# Nanobody recognition of V-type ATP synthase subunit F

The target is bacterial V-type ATP synthase subunit F: MARLIVITDPDTALGFRLAGVEATEVTDRGEAAERLIALLRAREAGIVIYNEEYLSAVPERNRTAMEESLTPIFFAIPVARAAPLGAPREEYLARLLRRAIGYQLKIKR

The starting nanobody, numbered sequentially along its chain: QVQLQESGGGLVQAGGSLRLSCAASGRTFNTRAMGWFRQAPGKEREFVAAINWIGEPTYDADSVKGRFAISRDNAKNTVYLQMNSLKPEDTAVYYCAAGRASTYIRDPNEPRYWGQGTQVTVSS

Predicted starting complex, target first:
């Protein structure tokens, strides 16, 4: 199974952990950007799920490369105002994970 | 690179329905937010509805709330806009739009890719 990495804020990381998925907490956007760029360059992870707000700290060239990457595939966690307000957080994150994993299985090579 | 092509526009009487389709090509369609915008003659392009990469609708314009529904079929690389209870003021060119890896697109300057548009004309 391809490696799944989650990089997000503390509150969202707690939600992933409650759903049984390990997550790396990052509060500094600069640090988050460095980690994302490193994952892009290493090409070892299958899926990287990350807090969309971190993109403000990622240089344009790297953002473009992340958008087109297939190894790893980068999936953004929506900002709070773009997420469904009535859904329990754990249920929402589980749907996100199912979609990300399902997409990877379709393009696995 | 994502290429978008709308279809399904046409002439319909007020109160009628149309379903717009947006066929997408490109390897990263399923990782992007998608949306519909429209532009009436002499007006600026305005937001209509958006859907995140998971397939959950995120926003719709007040002017279409309850009448239009956005959806997507990631297996077919297609986004839909179901338009019901159409009014003459819905007459416009409708554009499909793809966001960057963002889950949010609402302003016309946020999408990375645009379709060519499809004309919808609602007669009284």

All structures here, and all gains, losses and ties, are computed rather than measured.

## 1. S102T

S102T, in the binder's CDR3, leaves predicted binding essentially unchanged. Serine hydrogen-bonds to target E52, whereas threonine packs against target F75 and bonds to the backbone of A76. Binder T103 also loses its backbone bond to E52. The gains and losses seem to cancel, and the starting sequence remains the working design.

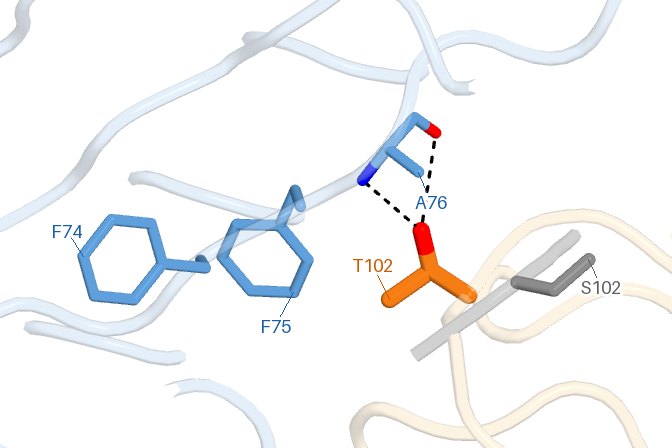
S102T near target F74, F75 and A76, with the old side chain gray, the new orange and the target blue. Throughout, dashed lines are the polar contacts of just the one model drawn; the text follows the consensus of the predictions, so the two can differ.

## 2. S102A

S102A is predicted to be strongly deleterious. Alanine lacks the hydroxyl that bonds to target E52, and no reliable complex emerges. Since threonine is tolerated, the hydroxyl probably matters here. Serine stays.

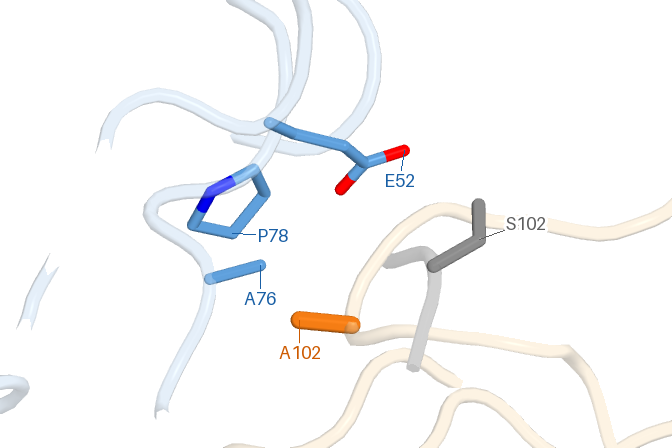
S102A with target E52, A76 and P78.

## 3. R27T, Y59V, S102D

This variant ranks far lower. It cannot be docked with confidence and is dropped. R27 in CDR1 touches target L70 and Y103, while Y59 in CDR2 has no stable contact. Aspartate at 102 might repel target E52, but its effect is not isolated.

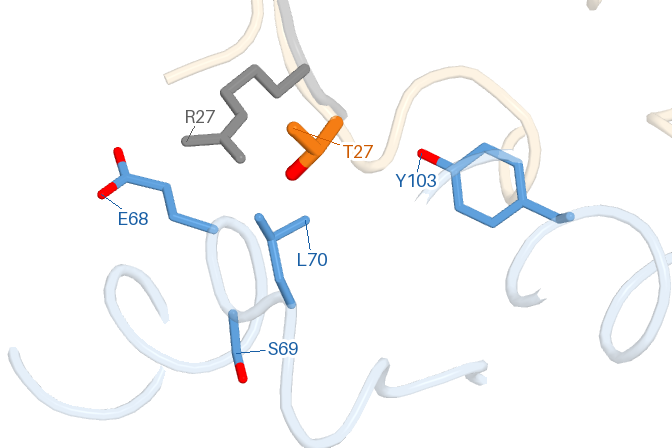
R27T with target E68, S69, L70 and Y103.

## 4. T31I, Y59E

Together, T31I and Y59E greatly reduce predicted binding and are discarded. T31 in CDR1 lies against target F75 and Y103, where isoleucine may be too bulky. Without a dependable pose, Y59E cannot be ruled out as the cause.

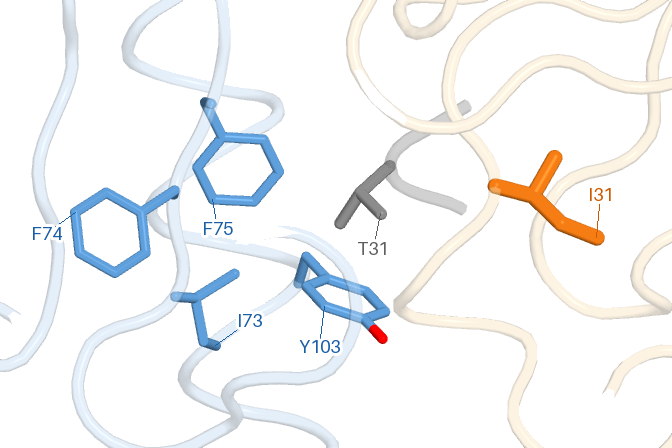
T31I, overlaid on the earlier pose, with target I73, F74, F75 and Y103.

## 5. G26A, E56Y, T103S

With these edits the modelled interaction gets much stronger, and all three enter the working design. In CDR2, Y56 gives up glutamate's salt bridge to target R95 but packs against that residue, still touching P84 and Y92. Binder I54 now reaches R95 too. S103 keeps both hydrogen bonds to target E52 while losing contact with A76, and position 26 remains out of contact. An aromatic ring plausibly suits the proline, tyrosine and arginine stem around position 56, though the credit belongs to the set.

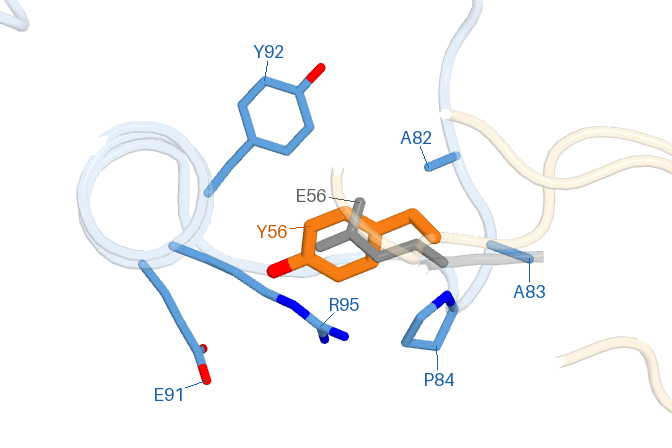
E56Y with target A82, A83, P84, E91, Y92 and R95.

## 6. A101K

A101K is expected to be a far weaker binder and is rejected. This CDR3 alanine only grazes target Y50, E67 and A76, and lysine yields no credible pose. Despite the nearby glutamate, the site may be too enclosed for a charged group.

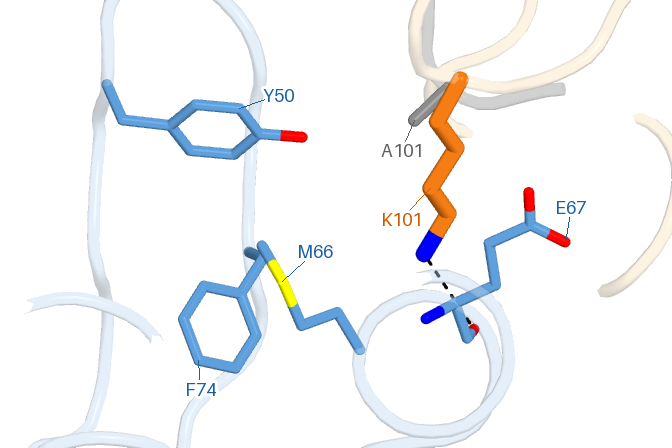
A101K with target Y50, M66, E67 and F74.

## 7. Y56F, Y59F, Y104L

Predicted binding falls steeply for this trio, so the tyrosines stay. F56 holds on to target Y92 and R95 but loses P84. Position 59 remains out of contact, and L104 in CDR3 merely brushes target E52. Binder R27 also loses its backbone bond to target Y103, and R32 its salt bridge to E68. No single edit can be blamed.

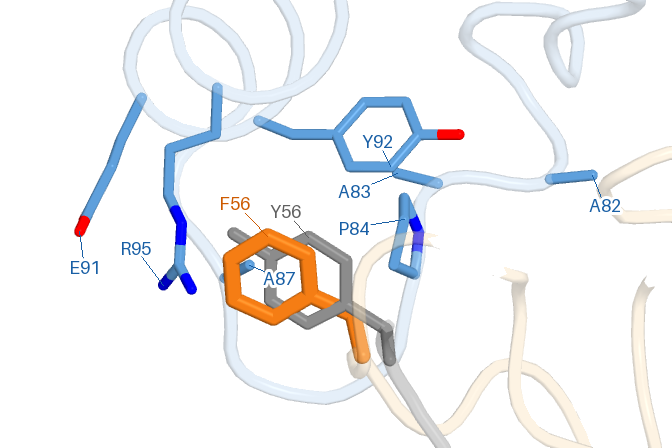
Y56F with target A82, A83, P84, A87, E91, Y92 and R95.

## 8. A101L

A101L improves predicted binding and joins the working design. Leucine reaches target L55, R63, M66 and E67, and binder R32 gains a salt bridge to E67. The site appears to be a greasy pocket that alanine underfills and lysine's charge does not suit.

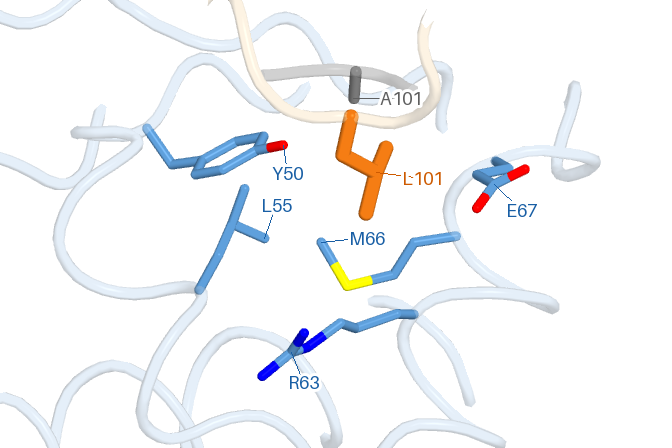
A101L with target Y50, L55, R63, M66 and E67.

## 9. Y104E

Y104E ranks much lower and is set aside. Neither side chain contacts the target steadily, so direct interactions do not explain the loss. Binder T58 gains contact with target R81, but L101 pulls away from R63, M66 and E67. This suggests that tyrosine helps hold CDR3 in position.

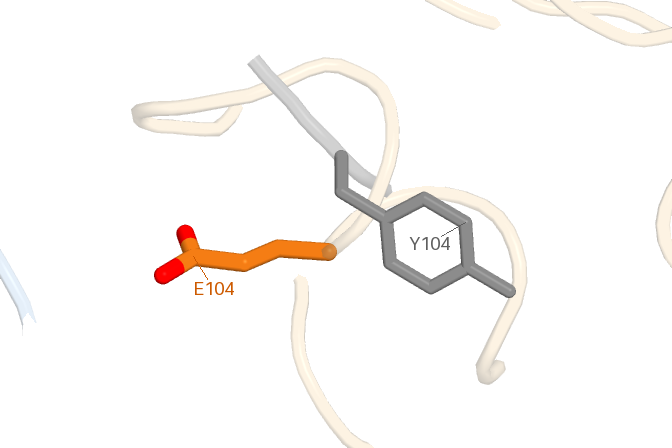
Y104E, with the old binder overlaid on the new pose and no target residue close enough to draw.

## 10. F29Y, T31I, W53E

The combination is predicted to be highly deleterious. It gives no trustworthy complex and is abandoned. W53 in CDR2 covers target F75, L96, R99 and A100 and bonds to the backbone of A76, so glutamate would put a charge on a largely nonpolar surface. However, T31 also touches F75, and the change at noncontacting F29 could contribute.

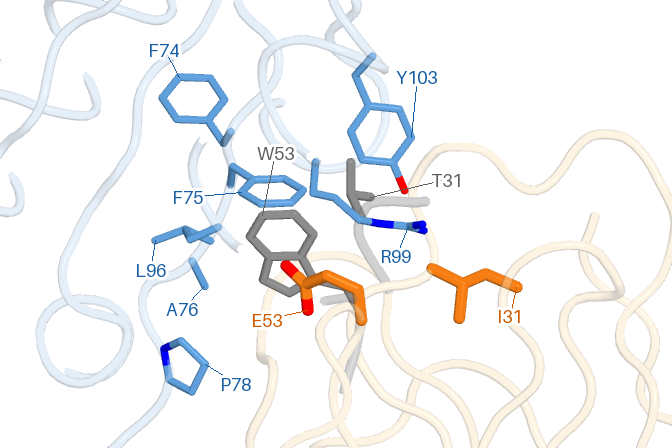
W53E and T31I with target F74, F75, A76, P78, L96, R99 and Y103.

## 11. R32M, R112N

The modelled interaction gets weaker with R32M and R112N, and neither is kept. Both arginines, in CDR1 and CDR3 respectively, form salt bridges with target E67. Methionine hardly reaches it and asparagine loses contact. A new hydrogen bond from binder Y113 to E67 apparently cannot replace the charge pairing.

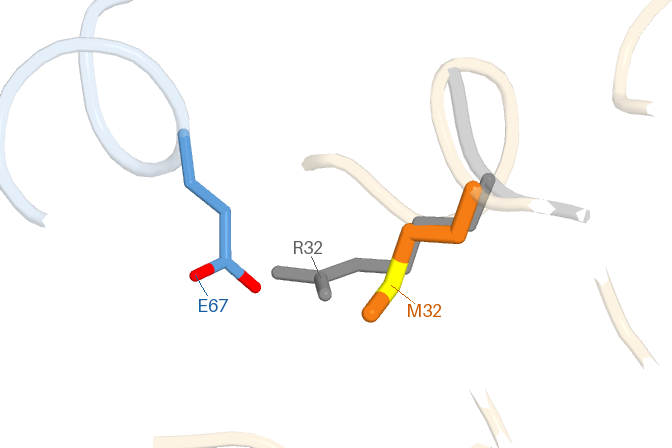
R32M with target E67.

## 12. W53F, L101I

Although conservative, W53F and L101I sharply reduce predicted binding and are not adopted. Phenylalanine loses target A100 and the hydrogen bond to A76, which requires tryptophan's ring NH, though its backbone bonds to R99. Isoleucine exchanges target R63 for Y50 and adds a backbone bond to E67, while binder R100 loses its E67 salt bridge. Exact shape seems to matter at one or both positions.

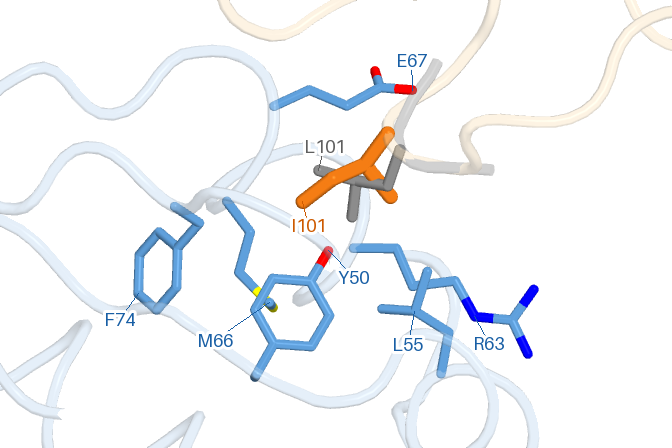
L101I with target Y50, L55, R63, M66, E67 and F74.

## 13. T28L, P108A

This pair is predicted to be beneficial and is carried into the working design. T28 in CDR1 only skims target E67, L70 and Y103, and neither L28 nor either residue at CDR3 position 108 makes a steady contact. Binder T31 gains packing on target Y103, and R32 trades its E67 salt bridge for packing. Binder R27 and I54 each lose a backbone hydrogen bond. These contacts do not readily explain the improvement.

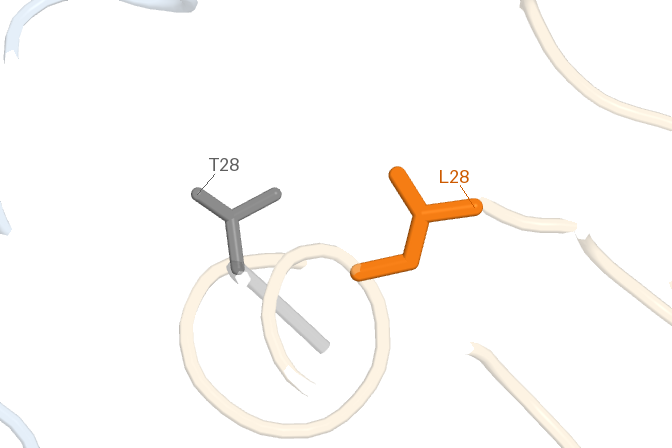
T28L, with the old binder overlaid on the new pose and no target residue within drawing range.

## 14. Y59M, S103K

Y59M with S103K ranks far below the working design, which is retained. Binder S103 bonds to target E52 through both backbone and side chain and packs on P78. Lysine, despite its complementary charge, scarcely touches E52, suggesting that a short hydroxyl side chain fits better. M59 also loses tyrosine's faint contact with target R81.

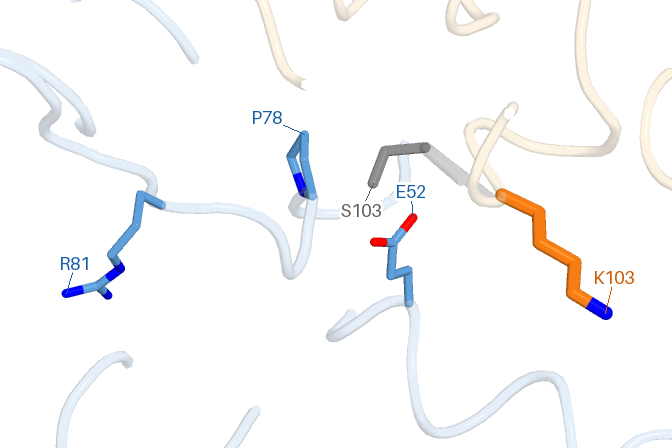
S103K with target E52, P78 and R81.

## 15. Y59R, S102L, Y104R

This variant is expected to be a much weaker binder and goes no further. Both new arginines lose the tyrosines' contact with target R81, light at 59 and firmer at 104. Where S102 now only grazes target E52 and L55, leucine makes a backbone bond to E52 and packs on P78. Binder N52 and I54 lose P78, however, and L101 loses L55, so the new contacts may displace more useful ones.

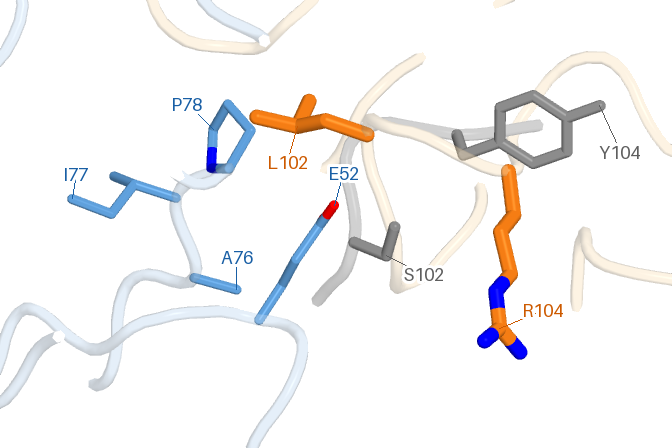
S102L and Y104R, with the old binder overlaid on the new pose, beside target E52, A76, I77 and P78.

## 16. R100L, Y104R, A108P

These edits make the modelled interaction far weaker and are discarded. R100 in CDR3 forms salt bridges with target E60 and E67 and a hydrogen bond with T64, none of which leucine can supply. R104 loses target R81, and binder L101 loses M66 and E67. The restored proline makes no contact. Losing R100's polar network is a plausible cause, but is not tested alone.

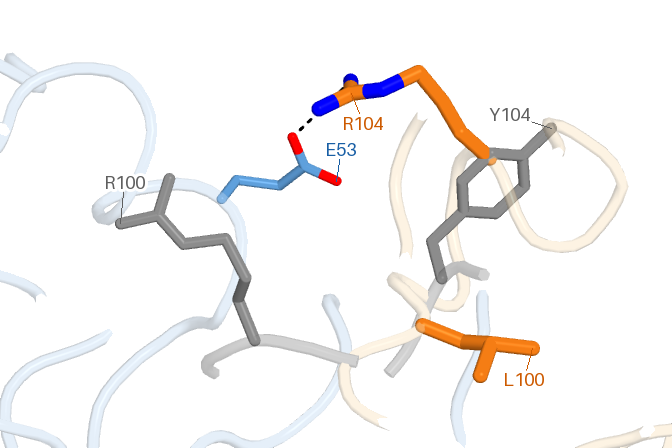
R100L and Y104R, with the old binder overlaid on the new pose, near target E53.

## 17. L101V, Y104V, R112Y

Predicted binding is reduced, and the working design stands. The shorter V101 keeps target L55 but misses M66 and E67. V104 gives up target R81 for glancing contacts with E52 and V79, and Y112 loses the E67 salt bridge. Each loss could contribute.

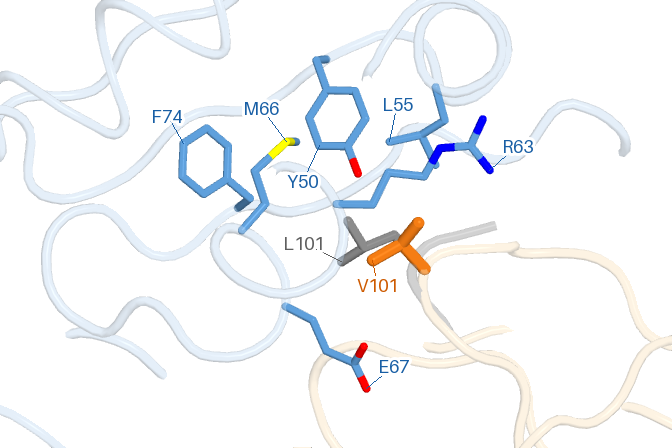
L101V with target Y50, L55, R63, M66, E67 and F74.

## 18. N30R, R32N, Y104R

The variant ranks far lower and is rejected. R30 in CDR1 still packs on target Y103 but brings a like charge near K106, and N32 loses hold of E67. R104 gains a salt bridge to target E52, yet the pose shifts and binder N52, I54 and S103 all lose P78. One new ion pair does not appear to offset this disruption.

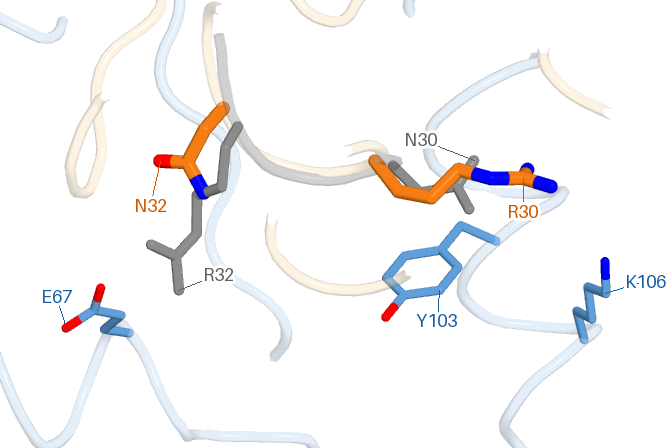
N30R and R32N with target E67, Y103 and K106.

## What the predictions favor

The best design carries G26A, T28L, E56Y, A101L, T103S and P108A. It ranks far above the start, with a confidently modelled interface: QVQLQESGGGLVQAGGSLRLSCAASARLFNTRAMGWFRQAPGKEREFVAAINWIGYPTYDADSVKGRFAISRDNAKNTVYLQMNSLKPEDTAVYYCAAGRLSSYIRDANEPRYWGQGTQVTVSS

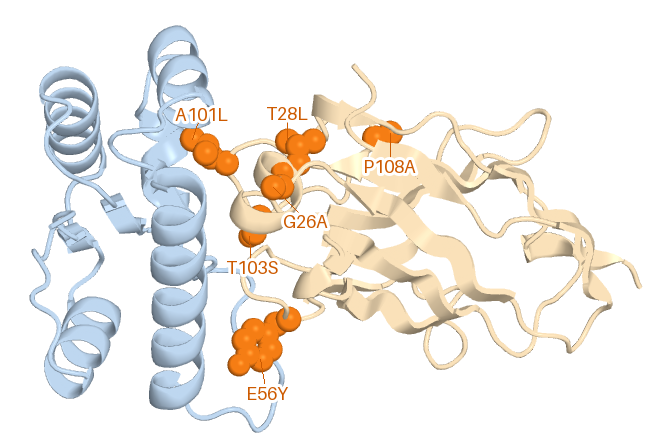
The final complex, with the target pale blue, the binder pale orange and the changed side chains as orange spheres.

The predictions favor broad nonpolar packing from CDR2. Binder W53 covers target F75, L96, R99 and A100, while I54 and Y56 share Y92 and R95. In CDR3, they favor leucine at 101 against target L55, M66 and E67, which is the one improvement traced to a single edit.

Polar contacts flank this packing. Arginines at binder 32, 100 and 112 converge on target E67, with R100 also reaching E60. Small hydroxyl side chains are preferred at 102 and 103, near target E52. Tyrosine is preferred at 104, even where it makes no steady contact.

The clearest edits to avoid are A101K, S102A and Y104E, each predicted to be strongly deleterious alone. Combined edits also argue, less directly, against enlarging T31, replacing W53 or removing the arginines around target E67.